Substitutions in a helical minibinder against OHCU decarboxylase

This site asks a binder to cover small nonpolar side chains and exposed backbone while also accommodating nearby charges of both signs. Alanines, phenylalanines and a glycine lie among glutamates and arginines, and any polar group that loses its water on burial needs a new partner. The target is 2-oxo-4-hydroxy-4-carboxy-5-ureidoimidazoline (OHCU) decarboxylase from Actinomycetota, and the binder is a helical protein of 79 residues. All structures and binding outcomes here are computed, and none has been measured.

Target sequence: MRELPRELSADELAPLFSGRTRLVDELAARDNPLVIAEEVALALPEEDRFAALAAHPRIGERSPEQHGGDTDVLAELARLNEEYERRFGFAFVVFVDGRPREKLLPVLRERLGRTRDQELETGLRELCRIARSRWTRTT

Starting binder sequence: MEEVVDELYEQAAEFVKKLEEDNPDMRRPIRVAYYYFLAAFRRAIEKLKEEGDEEGFAEKAREAYQEGMQKLLERLKQQ

Predicted structure:
């Protein structure tokens, strides 16, 4: 696993955050971008925080490797994600950390019980964890 | 009040889902526009609930929905 770098260009950051957003541009201007990613993300204007979350794939979207049992779990995750978006106004973002998708159902249900401000912060923190994981696992 | 709001949220979600399916190259801009719609619509509904006009709520909620959806489409035309 790679150690976190002192510098990353916007071109290197974009795939870690699923696209070129204002967050990526702000991080590219900073030393230790993956270490400070949450601080930068949480300080962004709301429009740019939404854009960072919108770049990330929705949980429950189809995967070519999924089978019937995974299809039922994917359908329930998609349903809960739609409820999440309706309630909070942005997509559910979670760092899976190697967990199978059925283990994410109770996480999504618990997070549906939180406040919008809590979930906007949580989603951005999870996005940053995902970006760090993508970097450290790329060898 | 919750029944009409739930219906409008479902209508928006279905419309946006179809829009993303029909325009896969614009999924990200569509999602951002949808998030702005959701934020604005939720604020409008909260304000209507604070006003407490139960008789006019459904009509005003549908008006807020239509206004928000038009802004969504206008945002996408700027892409």
């Amino acid at each position: 696993m790679r150690e976190l770098p002192r510098e990353l260009s916007a071109d290197e950051l974009a795939p870690l955050f699923s696209g070129r957003t204002r967050l990526v541009d702000e991080l590219a201007a900073r030393d230790n971008p993956l270490v400070i990613a949450e601080e930068v993300a949480l300080a962004l204007p709301e429009e740019d925080r939404f854009a960072a979350l919108a770049a990330h794939p929705r949980i429950g979207e189809r995967s070519p490797e999924q089978h019937g049992g995974d299809t039922d779990v994917l359908a329930e995750l998609a349903r809960l994600n739609e409820e999440y978006e309706r309630r909070f106004g942005f997509a559910f973002v979670v760092f899976v950390d190697g967990r199978p998708r059925e283990k994410l159902l109770p996480v999504l249900r618990e997070r549906l019980g939180r406040t919008r401000d809590q979930e906007l912060e949580t989603g951005l923190r999870e996005l940053c964890r995902i970006a760090r994981s993508r970097w450290t696992r790329t060898t | 009040m919750e029944e009409v709001v739930d219906e409008l949220y479902e209508q928006a979600a279905e419309f946006v889902k179809k829009l993303e399916e029909d325009n896969p190259d614009m999924r990200r801009p569509i999602r951002v526009a949808y998030y702005y719609f959701l934020a604005a619509f939720r604020r409008a509904i909260e304000k209507l609930k604070e006003e407490g006009d139960e008789e006019g709520f459904a009509e005003k909620a549908r008006e807020a929905y239509q206004e928000g959806m038009q802004k969504l489409l206008e945002r996408l035309k700027q892409q």

The starting binder meets the target mainly through helix 2, with Y9 and E20 reaching over from helix 1. Each variant is made from the parent sequence, meaning the best design up to that point, and is compared with it. Substitutions are always in the binder.

The first variant makes R28->K and A39->R in helix 2. R28 rests against target A55, while A39 only grazes target R116. The variant is superior by the score and becomes the parent sequence. K28 keeps the A55 contact and hydrogen bonds to the backbone of target S18 and A55. R39 forms salt bridges with target E46 and E47 and lies against target F50. Binder R43 also pairs with target E46, and Y35 trades a hydrogen bond to the target A91 backbone for one to target E85, while V32 and Y36 lose some packing. A long, positive side chain plausibly suits the acidic patch, though either substitution could account for the gain.

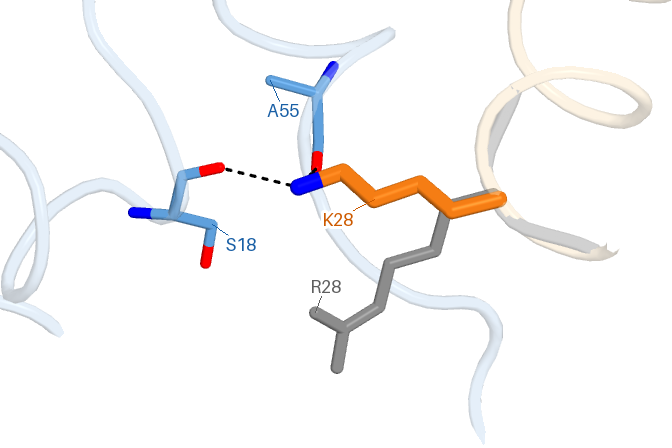
R28->K near target S18 and A55, with the old binder laid onto the new pose, the old side chain gray, the new one orange and target residues blue. Throughout, dashed lines are the polar contacts of just the one model drawn; only those that persist from model to model count as bonds in the text.

A13->D in helix 1 comes with R27->H in helix 2. A13 has no lasting contact with the target, and R27 just brushes target E61. By the score this pair is far inferior, and the binder cannot be placed reliably. The old contacts do not explain this, although aspartate is a poor helix former and may unsettle helix 1.

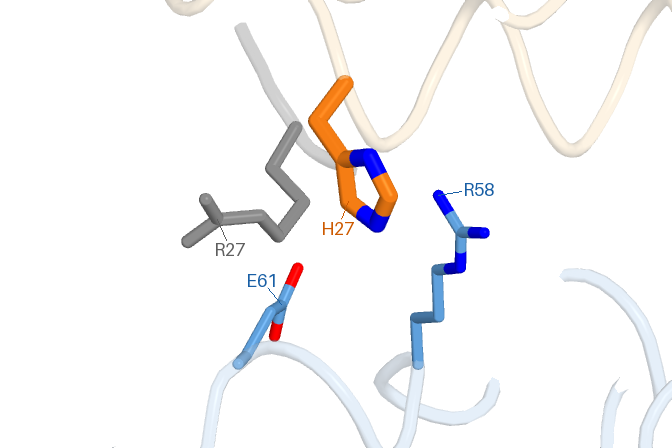
R27->H with target R58 and E61.

The next variant replaces two tyrosines, through Y9->V and Y35->A. Y9 leans on target R86, while Y35 lies against target F50, A54, E85, F90 and A91 and hydrogen bonds to E85. The result is far inferior, with no dependable model of the complex. Alanine cannot fill the space of the Y35 ring, which is a likely cause, but the loss of Y9 may contribute.

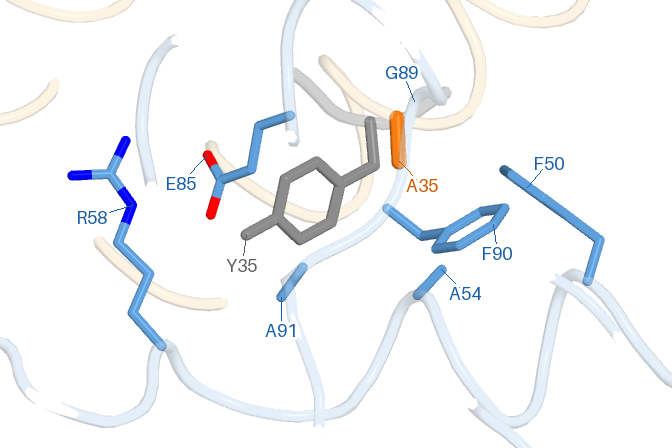
Y35->A among target F50, A54, E85, G89, F90 and A91.

Y34->Q and R43->H both fall in helix 2. Y34 makes only glancing contact with target R58 and E85, and R43 has a salt bridge to target E46. The score puts this variant far below the parent sequence, and its position on the target is uncertain. Histidine is shorter than arginine and mostly neutral, so it probably gives up the salt bridge. Y34 may also support the binder's own fold.

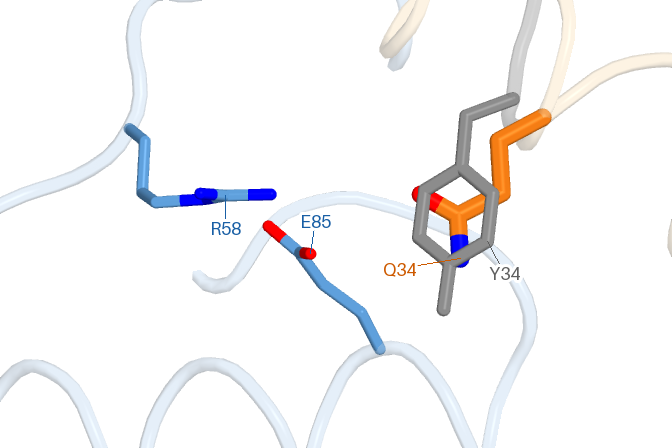
Y34->Q near target R58 and E85, with the variant laid onto the parent's pose.

R31->L and R39->W exchange two helix 2 arginines for hydrophobic residues. R31 lies along target R58 despite their like charge and pairs with target E61, while R39 engages target E46, E47 and F50. This variant is far inferior by the score. No trustworthy binding arrangement emerges, perhaps because neither new side chain can offset the charge of the target's glutamates.

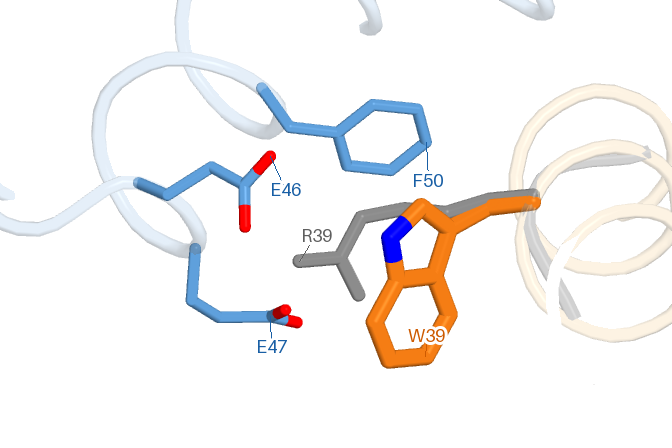
R39->W near target E46, E47 and F50, with the variant laid onto the parent's pose.

Farther along helix 2, R43->Y accompanies E46->Y. R43 pairs with the target's E46, whereas the binder's own E46 scarcely reaches target R116. The two tyrosines prove far inferior and leave the docking unresolved. Losing the charge at position 43 is a possible reason, shared with the earlier histidine variant, though two bulky rings could also crowd this edge.

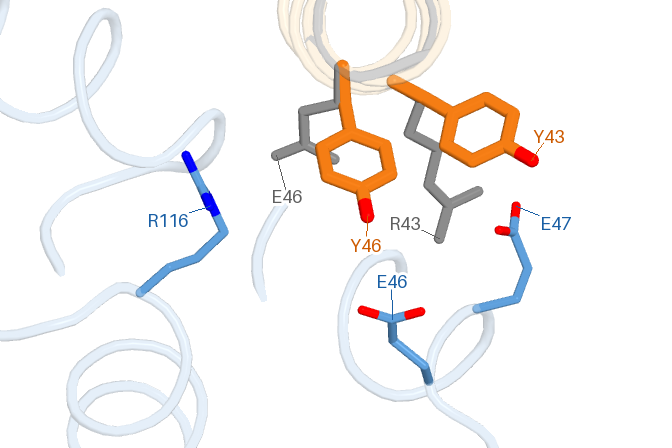
Binder E46->Y and R43->Y near target E46, E47 and R116, with the variant laid onto the parent's pose.

Another variant combines E20->M with Y35->G. E20 has a salt bridge to target R58, and Y35 sits against the surface around target A54 and F90. By the score it is inferior by a wide margin, and the modelled binder finds no definite seat. Methionine has no charge to offer, while glycine removes the ring and tends to loosen a helix, so both changes may be costly.

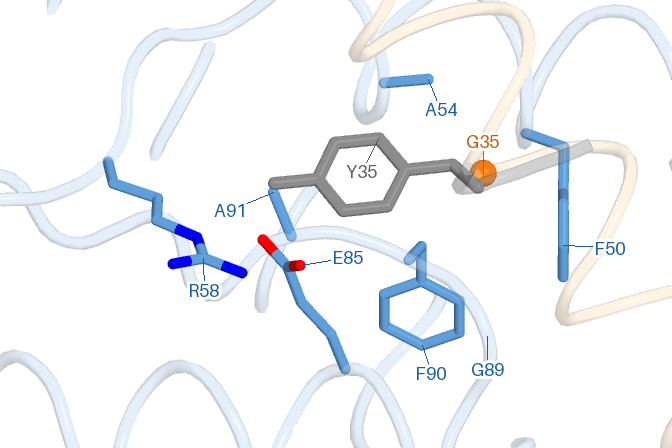
Y35->G among target F50, A54, E85, G89, F90 and A91.

Q11->E and D22->E alter helix 1 at positions that make no consistent contact with the target. This pair is superior by the score, and both substitutions enter the parent sequence. Neither glutamate engages the target. Elsewhere, R39 now meets target G89 and hydrogen bonds to its backbone, while Y35 and Y36 come away from target F50 and L38 from G89. These shifts do not clearly explain the gain. Glutamate favors helices more than aspartate does, so the benefit may be indirect.

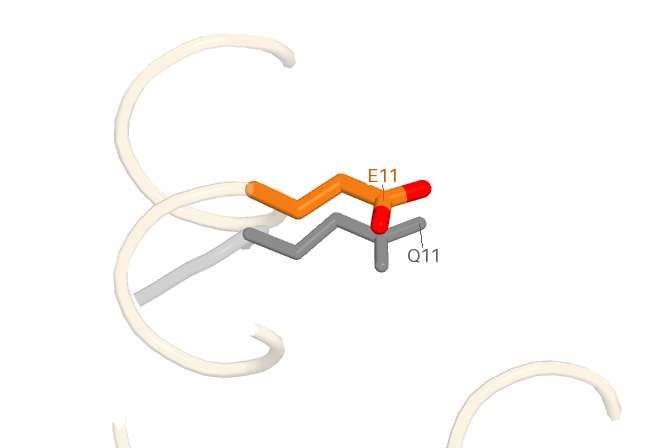
Q11->E, with no target residue close enough to be drawn.

Also in helix 1, D6->E and E21->K change two residues without a regular target partner. The variant is about level by the score, so the parent sequence stays. The longer E6 reaches target R86 to form a salt bridge, and K21 remains free. An exposed ion pair may earn little because water already solvates both charges well.

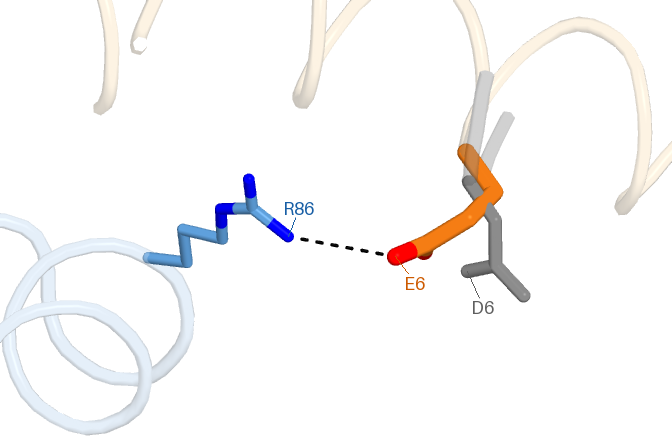
D6->E with target R86.

A40->G in helix 2 is paired with Q70->K in helix 3, and neither original residue holds a contact with the target. The outcome is inferior by the score. The new residues also stay clear of the target, but R39 loses its hold on target G89 and L38 leaves target E85. Added contacts, including R31 with target P57 and Y35 with target F50, do not compensate. Glycine next to R39 may make the binding helix more flexible, although its effect is not separated from that of K70.

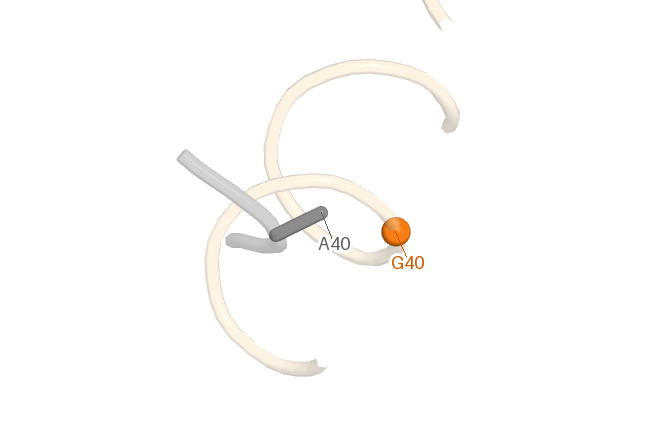
A40->G, with no target residue near enough to be shown.

E20->N and R42->H affect the salt bridge from E20 to target R58 and a hydrogen bond from R42 to the backbone of target R87. This variant comes out far inferior. N20 has no stable partner, and H42 only skims target R87 and R116. R39 also loses its hydrogen bond to target G89, while R31 gains one to the target H56 backbone. Weakening polar links on both flanks of the interface is the likely cost.

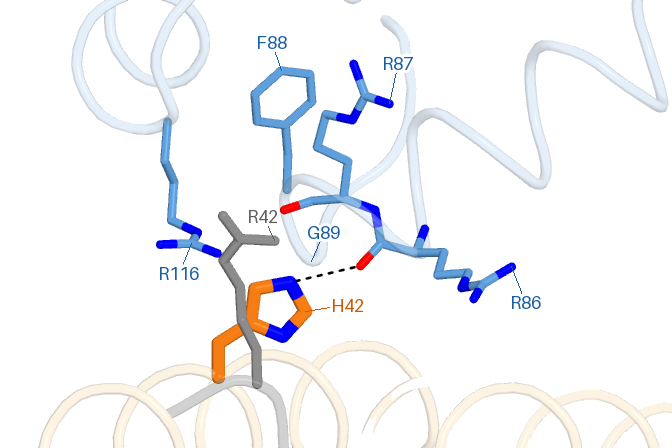
R42->H with target R86, R87, F88, G89 and R116.

K28->W and R42->Q lie toward opposite ends of the binding face of helix 2. K28 touches target A55 and hydrogen bonds to the backbone of target S18, and R42 bonds to that of target R87. The score rates the variant superior, making it the parent sequence. W28 spreads over target T21, A51, A54 and A55 and hydrogen bonds to the A51 backbone, while Q42 preserves the bond to R87. V32 regains target A51, and R31 bonds to the target H56 backbone. The broad indole seems well suited to covering small side chains while donating a hydrogen bond, though removing a positive charge near the target's arginines may help too.

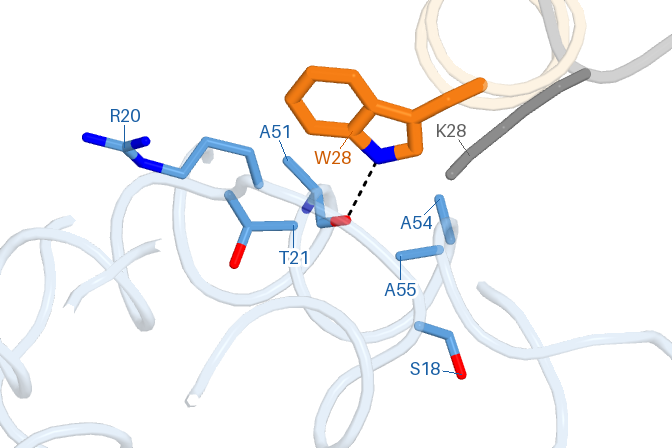
K28->W with target S18, R20, T21, A51, A54 and A55.

R31->Q is next, together with L38->Y. R31 lies along target R58 and hydrogen bonds to the backbone of target A54 and H56, and L38 rests on target E85. The pair is far inferior by the score, with no reliable placement. Glutamine may be too short to reproduce the arginine's backbone bonds, and tyrosine may be too large for the leucine's place.

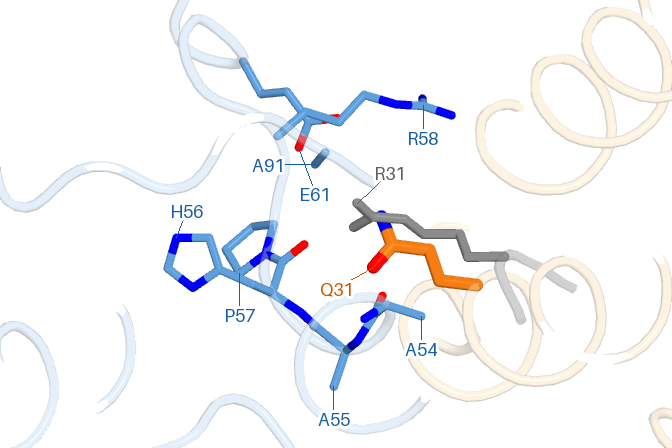
R31->Q with target A54, A55, H56, P57, R58 and E61.

A13->S and Y35->S put a serine in each of the first two helices. A13 has no persistent target contact, whereas Y35 now meets target A54, E85, G89, F90 and A91. This variant is far inferior to the parent sequence. S13 hydrogen bonds to target E82, S35 bonds to the target G89 backbone, and binder K17 gains a salt bridge to E82. However, the ring's packing is gone, and W28 slips off target A54. As with alanine and glycine at position 35, lost bulk is a likely cause, and the new polar contacts apparently cannot replace it.

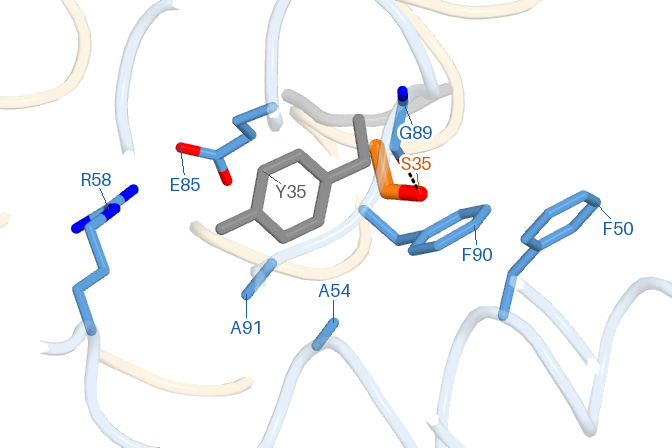
Y35->S among target F50, A54, E85, G89, F90 and A91.

Y35->W changes the same tyrosine, alongside R39->M. In the parent sequence R39 pairs with target E47, contacts target F50 and G89, and bonds to the G89 backbone. The score finds the variant far inferior, and its bound geometry is uncertain. Tryptophan may not fit where tyrosine does, and methionine offers length without charge or a hydrogen bond donor. Either could be responsible.

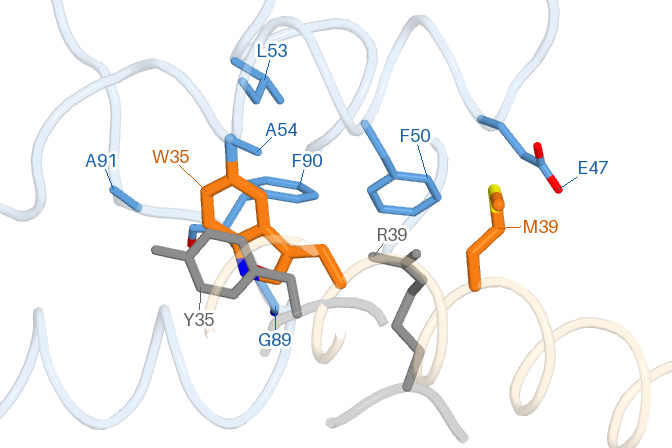
Y35->W and R39->M with target E47, F50, L53, A54, G89, F90 and A91.

K18->R in helix 1 is combined with W28->K. K18 has no settled target partner, and W28 covers target T21, A51, A54 and A55. The result is far inferior by the score. R18 stays out of the interface, while K28 returns to touching target A55 and bonding to the target S18 backbone. With no other contacts changing, this strongly suggests that the tryptophan's coverage matters to predicted binding, although R18 is not tested alone.

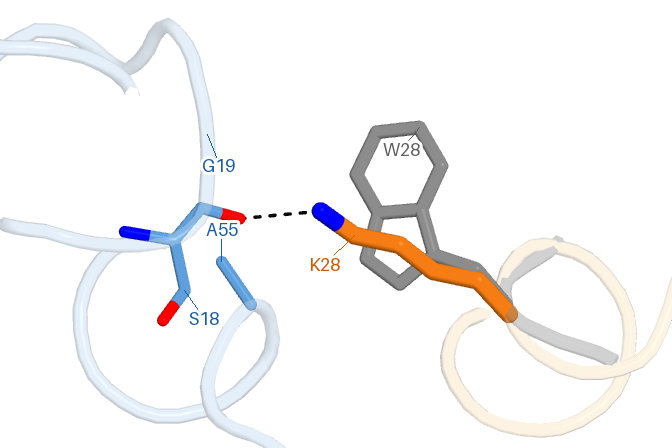
W28->K near target S18, G19 and A55, with the old binder laid onto the new pose.

L38->G and R39->V change neighbors in helix 2, where L38 meets target E85 and R39 spans target E47, F50 and G89. Far inferior by the score, the variant yields no convincing model of the complex. Both replacements are shorter and less favorable in a helix, so lost contacts and a weaker helix are both plausible causes.

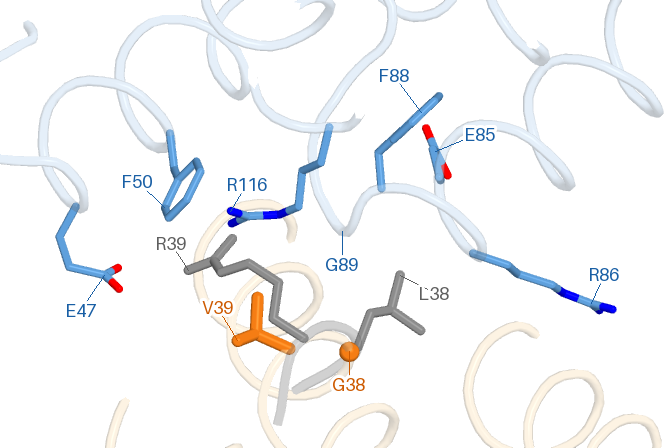
L38->G and R39->V near target E47, F50, E85 and G89, with the variant laid onto the parent's pose.

Y9->N and E20->R alter the contacts of helix 1. Y9 leans on target R86, and E20 pairs with target R58 while lying close to target E61. This variant is far inferior, and where it would sit is unclear. Arginine at position 20 probably turns attraction to R58 into repulsion, and asparagine offers R86 much less surface than tyrosine does.

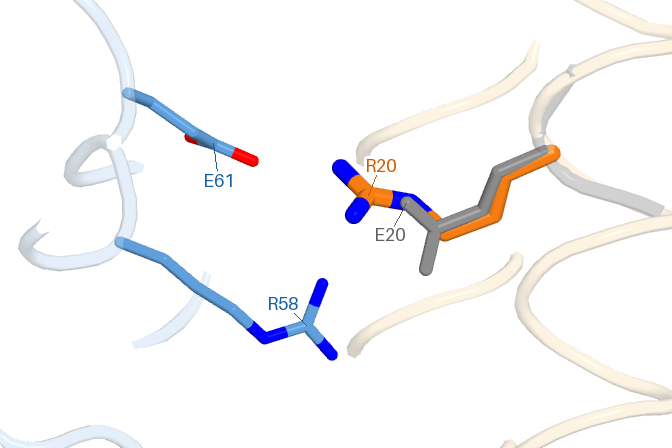
E20->R near target R58 and E61, with the variant laid onto the parent's pose.

The best design overall is the parent sequence produced by K28->W and R42->Q. Relative to the start it carries Q11->E, D22->E, R28->W, A39->R and R42->Q. It is far superior to the starting binder by the score, and its interface is predicted with confidence.

Final binder sequence: MEEVVDELYEEAAEFVKKLEEENPDMRWPIRVAYYYFLRAFQRAIEKLKEEGDEEGFAEKAREAYQEGMQKLLERLKQQ

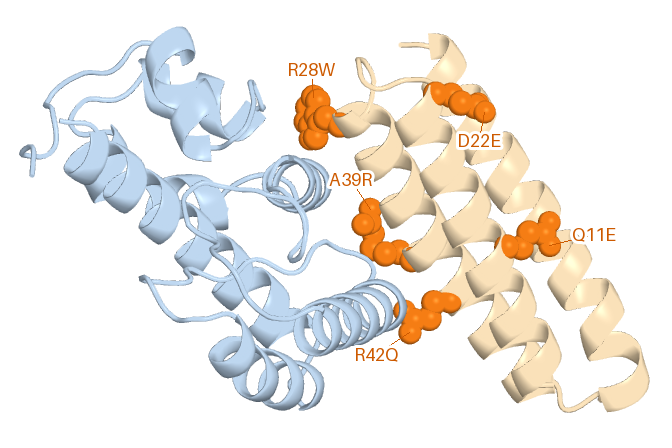
The whole final complex, with the target pale blue, the binder pale orange and side chains that differ from the start shown as orange spheres.

The predictions favor an interface carried by binder positions 28, 31, 35 and 39, along one face of helix 2. Position 28 suits tryptophan, covering target T21, A51, A54 and A55. Position 31 suits arginine, reaching the backbone of target A54 and H56. Position 35 suits tyrosine, with its ring against target A54 and the G89 to A91 loop and a hydrogen bond to target E85. Position 39 suits arginine, linking target E47, F50 and G89. Around these, the favored design keeps an acidic residue at 20 for target R58, tyrosine at 9 for target R86, leucine at 38 for target E85, and a donor such as glutamine at 42 for the target R87 backbone.

The predictions disfavor small residues at 35, a return to lysine at 28, uncharged replacements for the arginines at 31, 39 and 43, loss of the acid at 20, and glycine within helix 2. Because the substitutions come in pairs, each of these preferences is an inference. An extra salt bridge or hydrogen bond at the rim does not reliably improve predicted binding, and the favored side chains at the center combine close packing with a polar bond to the target.